Side-chain replacements in a nanobody against an Spx/MgsR regulator

The target is an Spx/MgsR family transcriptional regulator from Bacillota: MALLFIEYPKCSTCQKAKRWLDSRAIAYEDRHIVEENPTEEELTAWIQKSGMPIKKFWNTSGQLYRQMELSRKLPEMSLEDQIKLLSTNGMLCKRPILVGEDFVLTGFREKEWEERISR

The starting binder is a nanobody, numbered sequentially along its chain: EVQLVESGGGLVQPGGSLRLSCAASGFTFRSSTMGWFRQAPGQEREFVAWISEGSSLIYYSDSAKGRFTISRDNAKNTVYLQMNSLKPEDTGVYFCAKAGKSSDDSDDGFSWGQGTQVTVSS

Predicted complex (target, then binder):
């Protein structure tokens, strides 16, 4: 099964996740989150597939997130408007994003990734 | 090469208005998200306004909402900031920004212009 690994190469968390995948010889397609940022259509589908709240897709520790005051503003925004804003710049997105056939994960937590990828 | 050139800054009295322009080149303007940020001396660069491709999403900071209007003209590759009811607190250098910058190690995901000075004082 093809995995899609969406990442920012200079992010230490993304580097850690990539090394984890490589050490287990797990095949994946590598995609740059800024150069090929998630689209509205992709985010809509991924949020639904993941079963996670949209908050898990926001880079809440990011400088842009803080500058735009999103912790205060997002609760007032519709889901549709949040997805639109999230699709405007890849630095707004939580990274890495791992897209599988029947799951989507955001951020890297080794235990969580082990549970979804291992047999 | 991405180029963003701001203009329209100047000195204005409190309560006055200014219209900033940002001429863009070196990328596909109509498919890019654009914004405005500002920086007062000794302070961090502060978000002002954001406009998506197609103008389907427009987003303002609290300080800008109700007083400032961002717009774009895709035929002229230009983004605008109409600033009304200006206050001394609005004084600073205003920067045009393009979202989605590629392969920069220290960047916050933007391409920036040189800035245009806005000074609001009596």
């Amino acid at each position: 099964m093809a995995l899609l690994f969406i990442e920012y190469p200079k992010c230490s968390t993304c580097q850690k996740a990539k090394r984890w995948l490589d050490s287990r010889a797990i095949a994946y397609e590598d995609r740059h989150i800024v150069e090929e940022n998630p689209t509205e259509e992709e985010l809509t589908a991924w949020i639904q597939k993941s079963g996670m709240p949209i908050k898990k897709f926001w880079n809440t520790s990011g400088q842009l997130y803080r500058q735009m005051e999103l912790s205060r503003k997002l609760p007032e925004m519709s889901l549709e408007d949040q997805i639109k804003l999230l699709s405007t710049n890849g630095m707004l997105c939580k990274r890495p994003i791992l897209v599988g056939e029947d799951f989507v994960l955001t951020g890297f937590r080794e235990k969580e990734w082990e549970e979804r990828i291992s047999r | 090469e991405v180029q963003l050139v701001e203009s329209g800054g100047g000195l204005v009295q409190p309560g006055g208005s200014l219209r900033l322009s940002c001429a863009a080149s070196g990328f596909t303007f109509r498919s890019s998200t654009m914004g405005w940020f500002r920086q007062a001396p000794g302070q961090e660069r502060e978000f002002v306004a954001w406009i998506s491709e197609g103008s389907s999403l427009i987003y303002y900071s609290d300080s800008a909402k109700g007083r400032f209007t961002i717009s774009r003209d895709n035929a002229k590759n230009t983004v605008y900031l109409q600033m009304n009811s200006l206050k001394p607190e609005d004084t600073g250098v205003y920067f045009c920004a393009k979202a989605g910058k590629s392969s920069d190690d220290s960047d916050d995901g933007f391409s920036w212009g040189q800035g245009t000075q806005v000074t609001v004082s009596s």

The site includes the target's helical residues Leu64, Gln67, Met68, Leu85 and Thr88. Binder Phe47, Trp50 and Tyr59 surround target Met68, while binder Asp62 forms salt bridges with target Arg72 and Lys73. All structures and outcomes here are computed, not measured. Each trial alters the template, meaning the best design so far.

1. In which direction does Thr33→Gln + Gly100→Ile shift affinity? Sharply downward, by prediction. In the template, binder Thr33 in CDR1 rests on target Thr88, and Gly100 in CDR3 grazes target Val34 and Asn89. The variant cannot be placed reliably. Larger side chains may crowd the site, but neither replacement can be blamed alone.

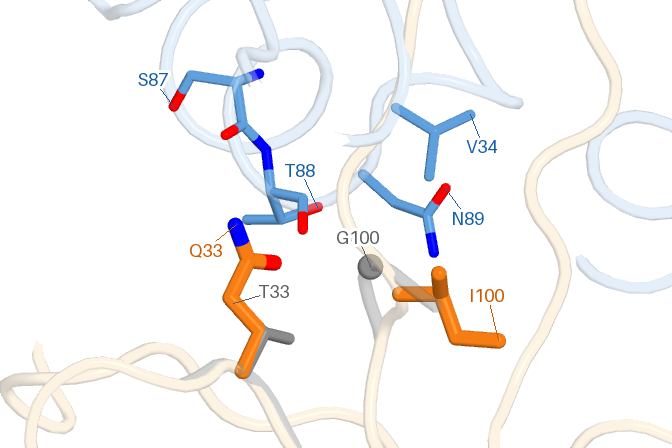
Thr33→Gln + Gly100→Ile laid onto the template's pose, with old side chains gray, new ones orange, and target Val34, Ser87, Thr88 and Asn89 blue. Here and below, any dashes link polar atoms that lie close in one sampled model; the text follows the consensus of the predictions, so the two can differ.

2. With Trp50→Asn, would the binder hold the target more firmly? No, far less firmly, the model suggests. This CDR2 tryptophan lies against target Met68 and hydrogen-bonds to target Thr88, and without it no dependable pose emerges. Asparagine can form hydrogen bonds too, so the broad ring is probably what is missed.

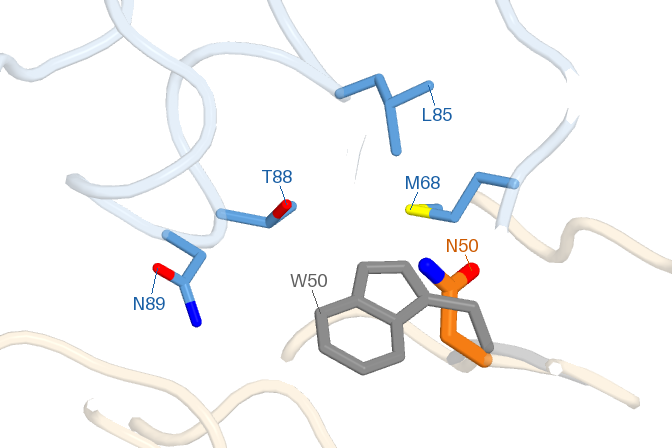
Trp50→Asn laid onto the template's pose, near target Met68, Leu85 and Thr88.

3. Would Thr33→Ile make binding worse or better? Much better, as computed, and this becomes the template. Position 33 moves from target Thr88 to Met68 as the pose shifts. Binder Trp50 trades its hydrogen bond to Thr88 for one to the Met68 backbone and reaches target Leu85, while binder Phe47 leaves target Gln67 and Met68 for Glu69. Isoleucine branches like threonine but has no hydroxyl, which plausibly suits a nonpolar methionine neighbour.

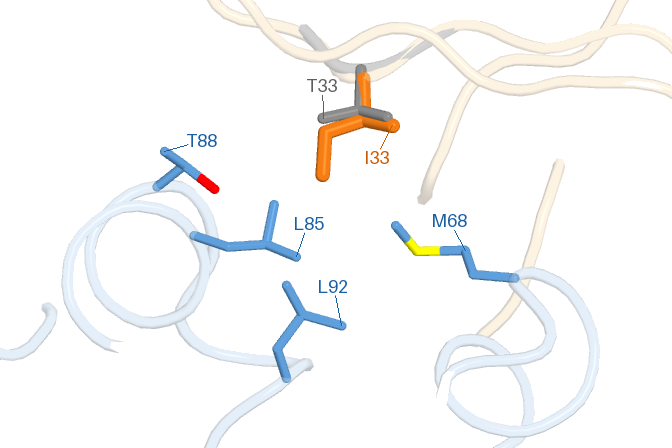
Thr33→Ile near target Met68, Leu85 and Thr88, with the earlier binder laid onto the new pose.

4. What is the net effect of Leu57→Phe + Ala99→Val? A large predicted loss in binding. Binder Leu57 sits against target Asp81 and Leu85, and binder Ala99 against target Leu64. With both enlarged, there is no trustworthy pose. One or both spots may lack spare room.

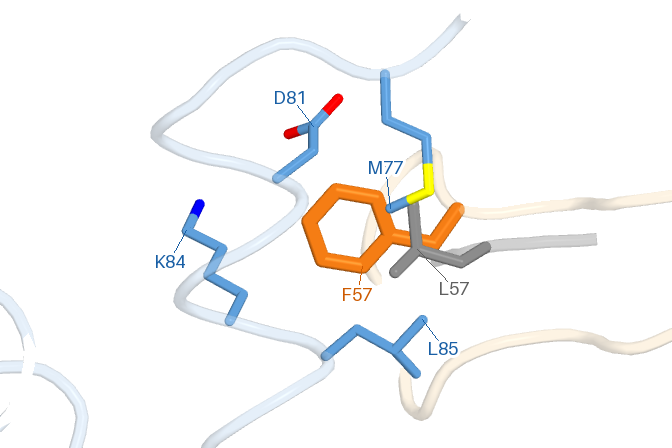
Leu57→Phe near target Met77, Asp81, Lys84 and Leu85.

5. What does Lys101→Arg do to complex formation? It is predicted to leave it about the same, so the template stays. The CDR3 lysine skims target Val34 and Met91, and arginine skims target Val34, Asn37, Thr88 and Asn89. Both are long and positive, and neither makes a close contact.

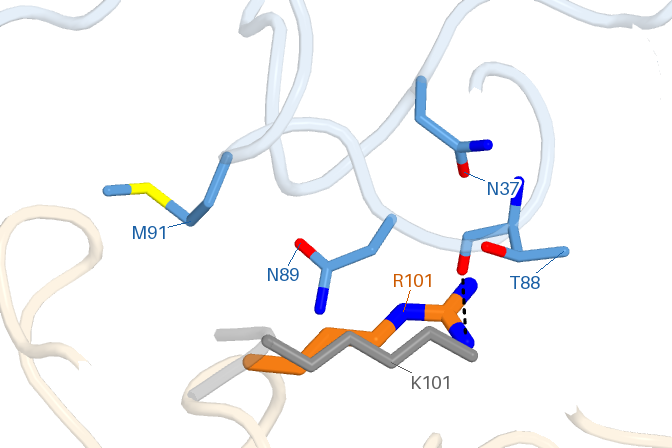
Lys101→Arg near target Asn37, Thr88, Asn89 and Met91.

6. Which way does Ser103→Thr move affinity? Neither way; predicted affinity holds level, and serine stays. Both residues hydrogen-bond to target Lys10 through their backbone, which the replacement preserves. Threonine, one methyl larger, also meets target His32, with no evident benefit.

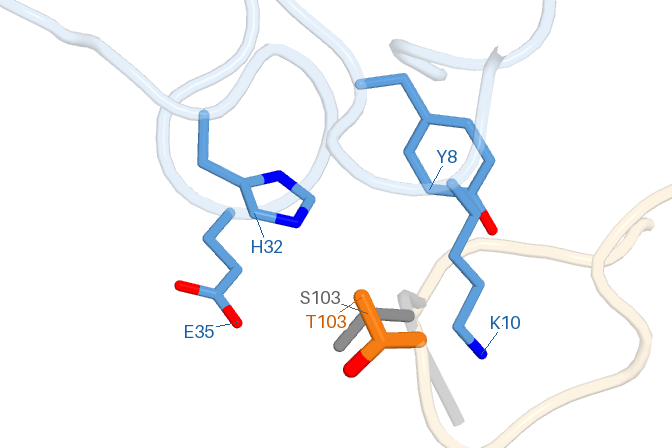
Ser103→Thr near target Tyr8, Lys10, His32 and Glu35.

7. Would Ser56→Tyr give a firmer hold? No, the modelled hold is about as firm as before, and the template stands. This CDR2 serine only brushes target Lys84, whereas tyrosine leans on it. An added contact at what seems to be the rim need not help.

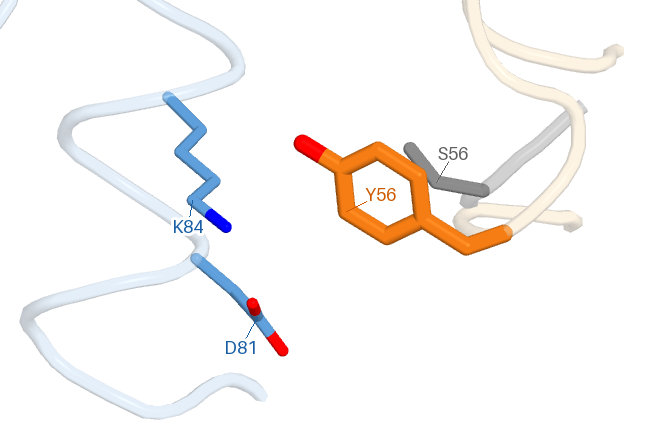
Ser56→Tyr near target Asp81 and Lys84.

8. Is binding worse or better with Gly100→Arg? Better, by prediction, and arginine joins the template. Position 100 keeps its backbone hydrogen bond to target Asn89, so its own contacts do not explain the gain. Further along CDR3, Asp104 gains a backbone hydrogen bond to target Tyr8, Asp105 meets target Lys10, and Asp108 meets target Gly62. Replacing a flexible glycine may settle the loop, although the earlier pair containing Ile100 cautions against assuming any residue would do.

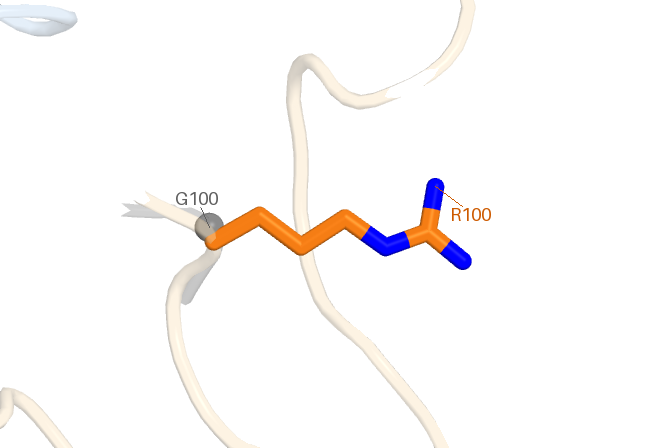
Gly100→Arg, with no target residue close enough to be drawn.

9. What is the net result of Ser56→Gly? No net effect on computed binding, so serine remains. The faint touch on target Lys84 disappears. Since glycine, serine and tyrosine fare alike, this side chain probably contributes little.

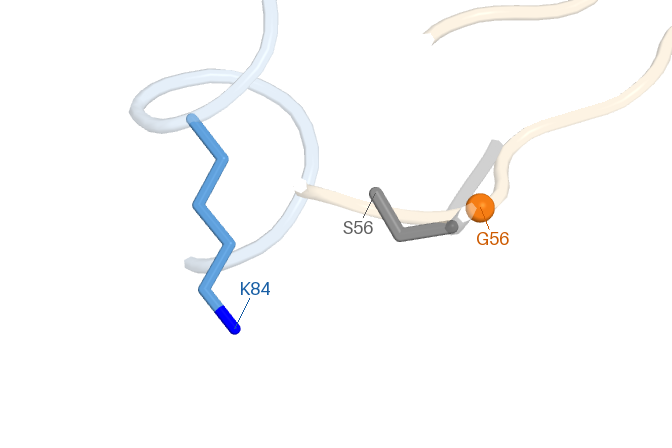
Ser56→Gly near target Lys84.

10. How does complex formation respond to Asp105→Glu? It is expected to be essentially unaffected, and the template is unchanged. Aspartate lies against target Lys10, while the longer glutamate, with the same charge, instead makes a backbone hydrogen bond to target Tyr8. The trade appears even.

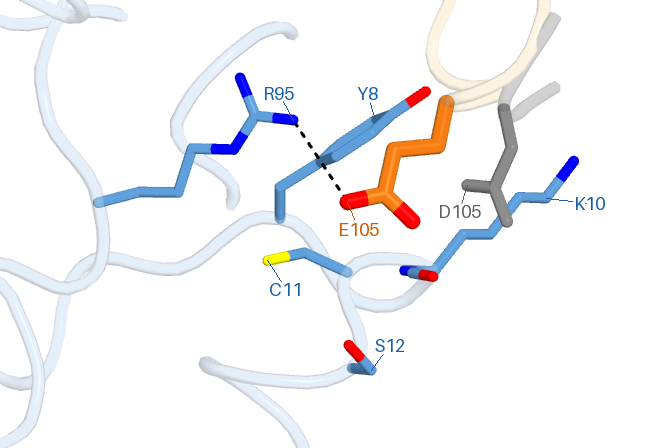
Asp105→Glu near target Tyr8, Lys10 and Arg95.

11. In which direction does Gly109→Tyr take affinity? Downward; predicted affinity drops steeply. The CDR3 glycine lightly touches target Gln63, Leu64 and Gln67. Tyrosine presses on target Gln63, Leu64 and Met91, but binder Ala99 loses Leu64, and binder Asp108 loses both target Gly62 and its hydrogen bond to the Gln63 backbone. The ring seems to displace its neighbours.

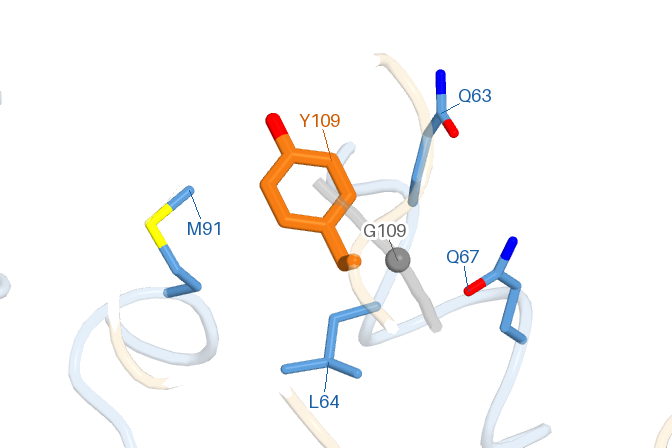
Gly109→Tyr near target Gln63, Leu64, Gln67 and Met91.

12. Given Ser52→Ala + Lys101→Asn, would the binder hold on more firmly? Yes, more firmly in the model, and both enter the template. Asn101 keeps the contact lysine now has with target Asn89 and adds a hydrogen bond to the backbone of target Gly90, suggesting that a short amide suits this loop. Binder Ala52 grazes target Leu85, where serine has no lasting contact. Binder Ser103 gains target His32 and Glu35, while some contacts elsewhere lapse. The credit belongs to the pair.

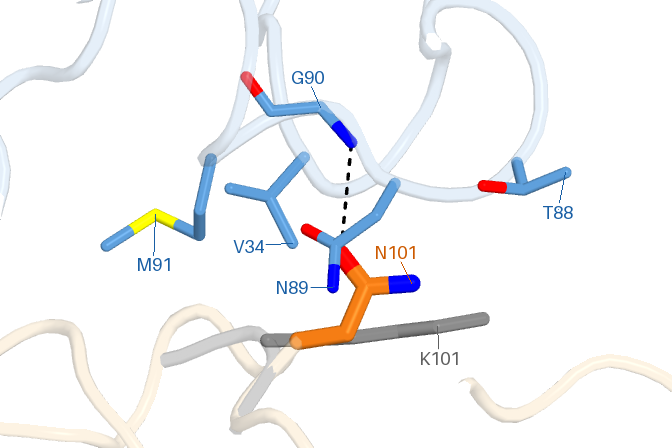
Lys101→Asn near target Asn89, Gly90 and Met91.

13. Would Gly109→Met make a worse binder or a better one? Far worse, as predicted. Where glycine scarcely meets the target, methionine lies against target Gln63, Leu64 and Met91 and makes a backbone hydrogen bond to Gln67. Yet binder Phe37 loses Gln67, and binder Asn101 loses target Asn89 and Gly90. A flexible chain fares like a rigid ring, which points to bulk as the problem.

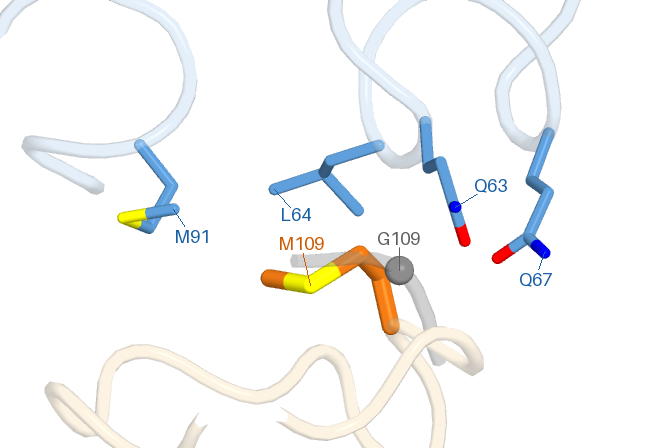
Gly109→Met near target Gln63, Leu64, Gln67 and Met91.

14. What does Ile33→Leu do on balance? It brings a net loss in modelled binding. Leucine keeps target Met68 and adds target Leu85, but binder Asn101 loses its hydrogen bond to target Gly90. These side chains are equal in size and both nonpolar, so where they branch probably matters.

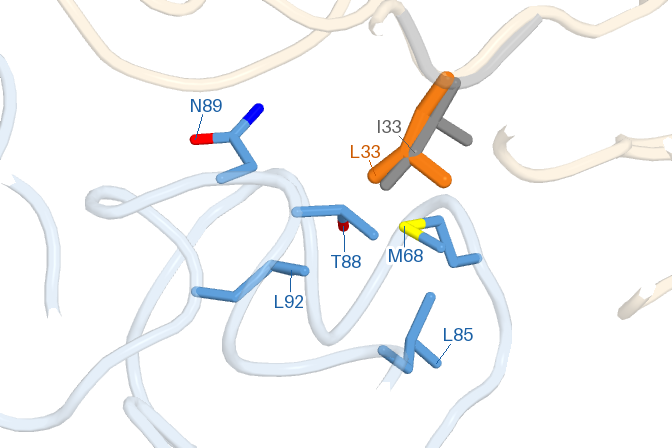
Ile33→Leu near target Met68, Leu85 and Leu92.

15. How does Ser102→Thr + Phe110→Tyr affect complex formation? It is predicted to be disfavoured. Binder Thr102 makes a backbone hydrogen bond to target Tyr8, which serine only brushes. Binder Tyr110 still covers target Leu64, Gln67 and Met68 but lacks phenylalanine's backbone hydrogen bond to Gln67, and binder Ser103 loses target His32. A hydroxyl may sit poorly on this largely nonpolar patch, though either replacement could be responsible.

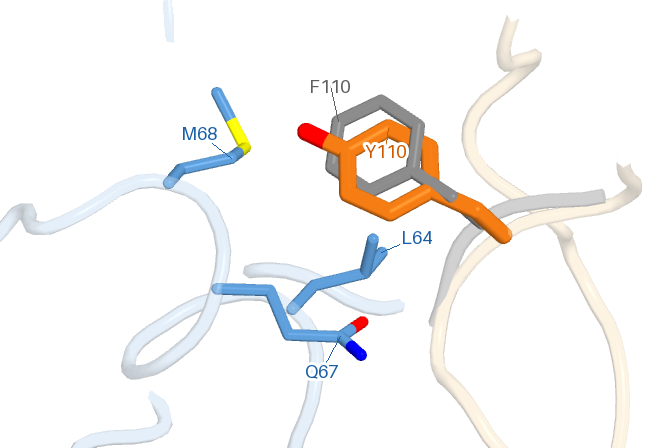
Phe110→Tyr near target Leu64, Gln67 and Met68.

16. Which way does Ser55→Arg shift affinity? Neither way; it is expected to stay much the same, and serine is kept. Neither residue at this CDR2 position steadily touches the target. Binder Asp108 gains a hydrogen bond to the backbone of target Leu64, to no apparent advantage.

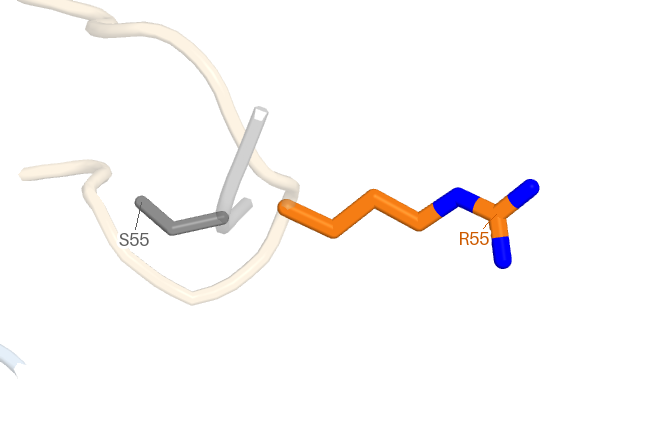
Ser55→Arg, with the earlier binder laid onto the new pose and no target residue near enough to draw.

The best design carries Thr33→Ile + Ser52→Ala + Gly100→Arg + Lys101→Asn. Its interface is confidently modelled, and it is predicted to bind far better than the start.

Its sequence is: EVQLVESGGGLVQPGGSLRLSCAASGFTFRSSIMGWFRQAPGQEREFVAWIAEGSSLIYYSDSAKGRFTISRDNAKNTVYLQMNSLKPEDTGVYFCAKARNSSDDSDDGFSWGQGTQVTVSS

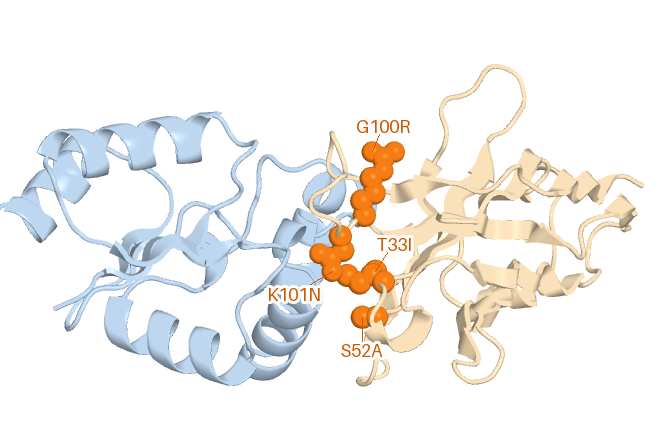
The whole final complex, with the target pale blue, the binder pale orange, and side chains that differ from the start as orange spheres.

What, then, does this target want? The predictions favour nonpolar side chains over its helical patch of Leu64, Met68 and Leu85: isoleucine at binder position 33, ahead of threonine or leucine, and tryptophan at 50. Binder Leu57, Ala99 and Phe110 complete that cover and seem worth keeping, though each is varied only in a pair.

Along CDR3, they favour hydrogen bonds to the target's loops, with arginine over glycine at 100 and asparagine at 101, the latter tested only alongside Ala52. Binder positions 55 and 56 appear tolerant, as do 103 and 105 for conservative replacements. The predictions argue against removing the ring at 50 or adding bulk at Gly109, where new contacts come at the expense of existing ones.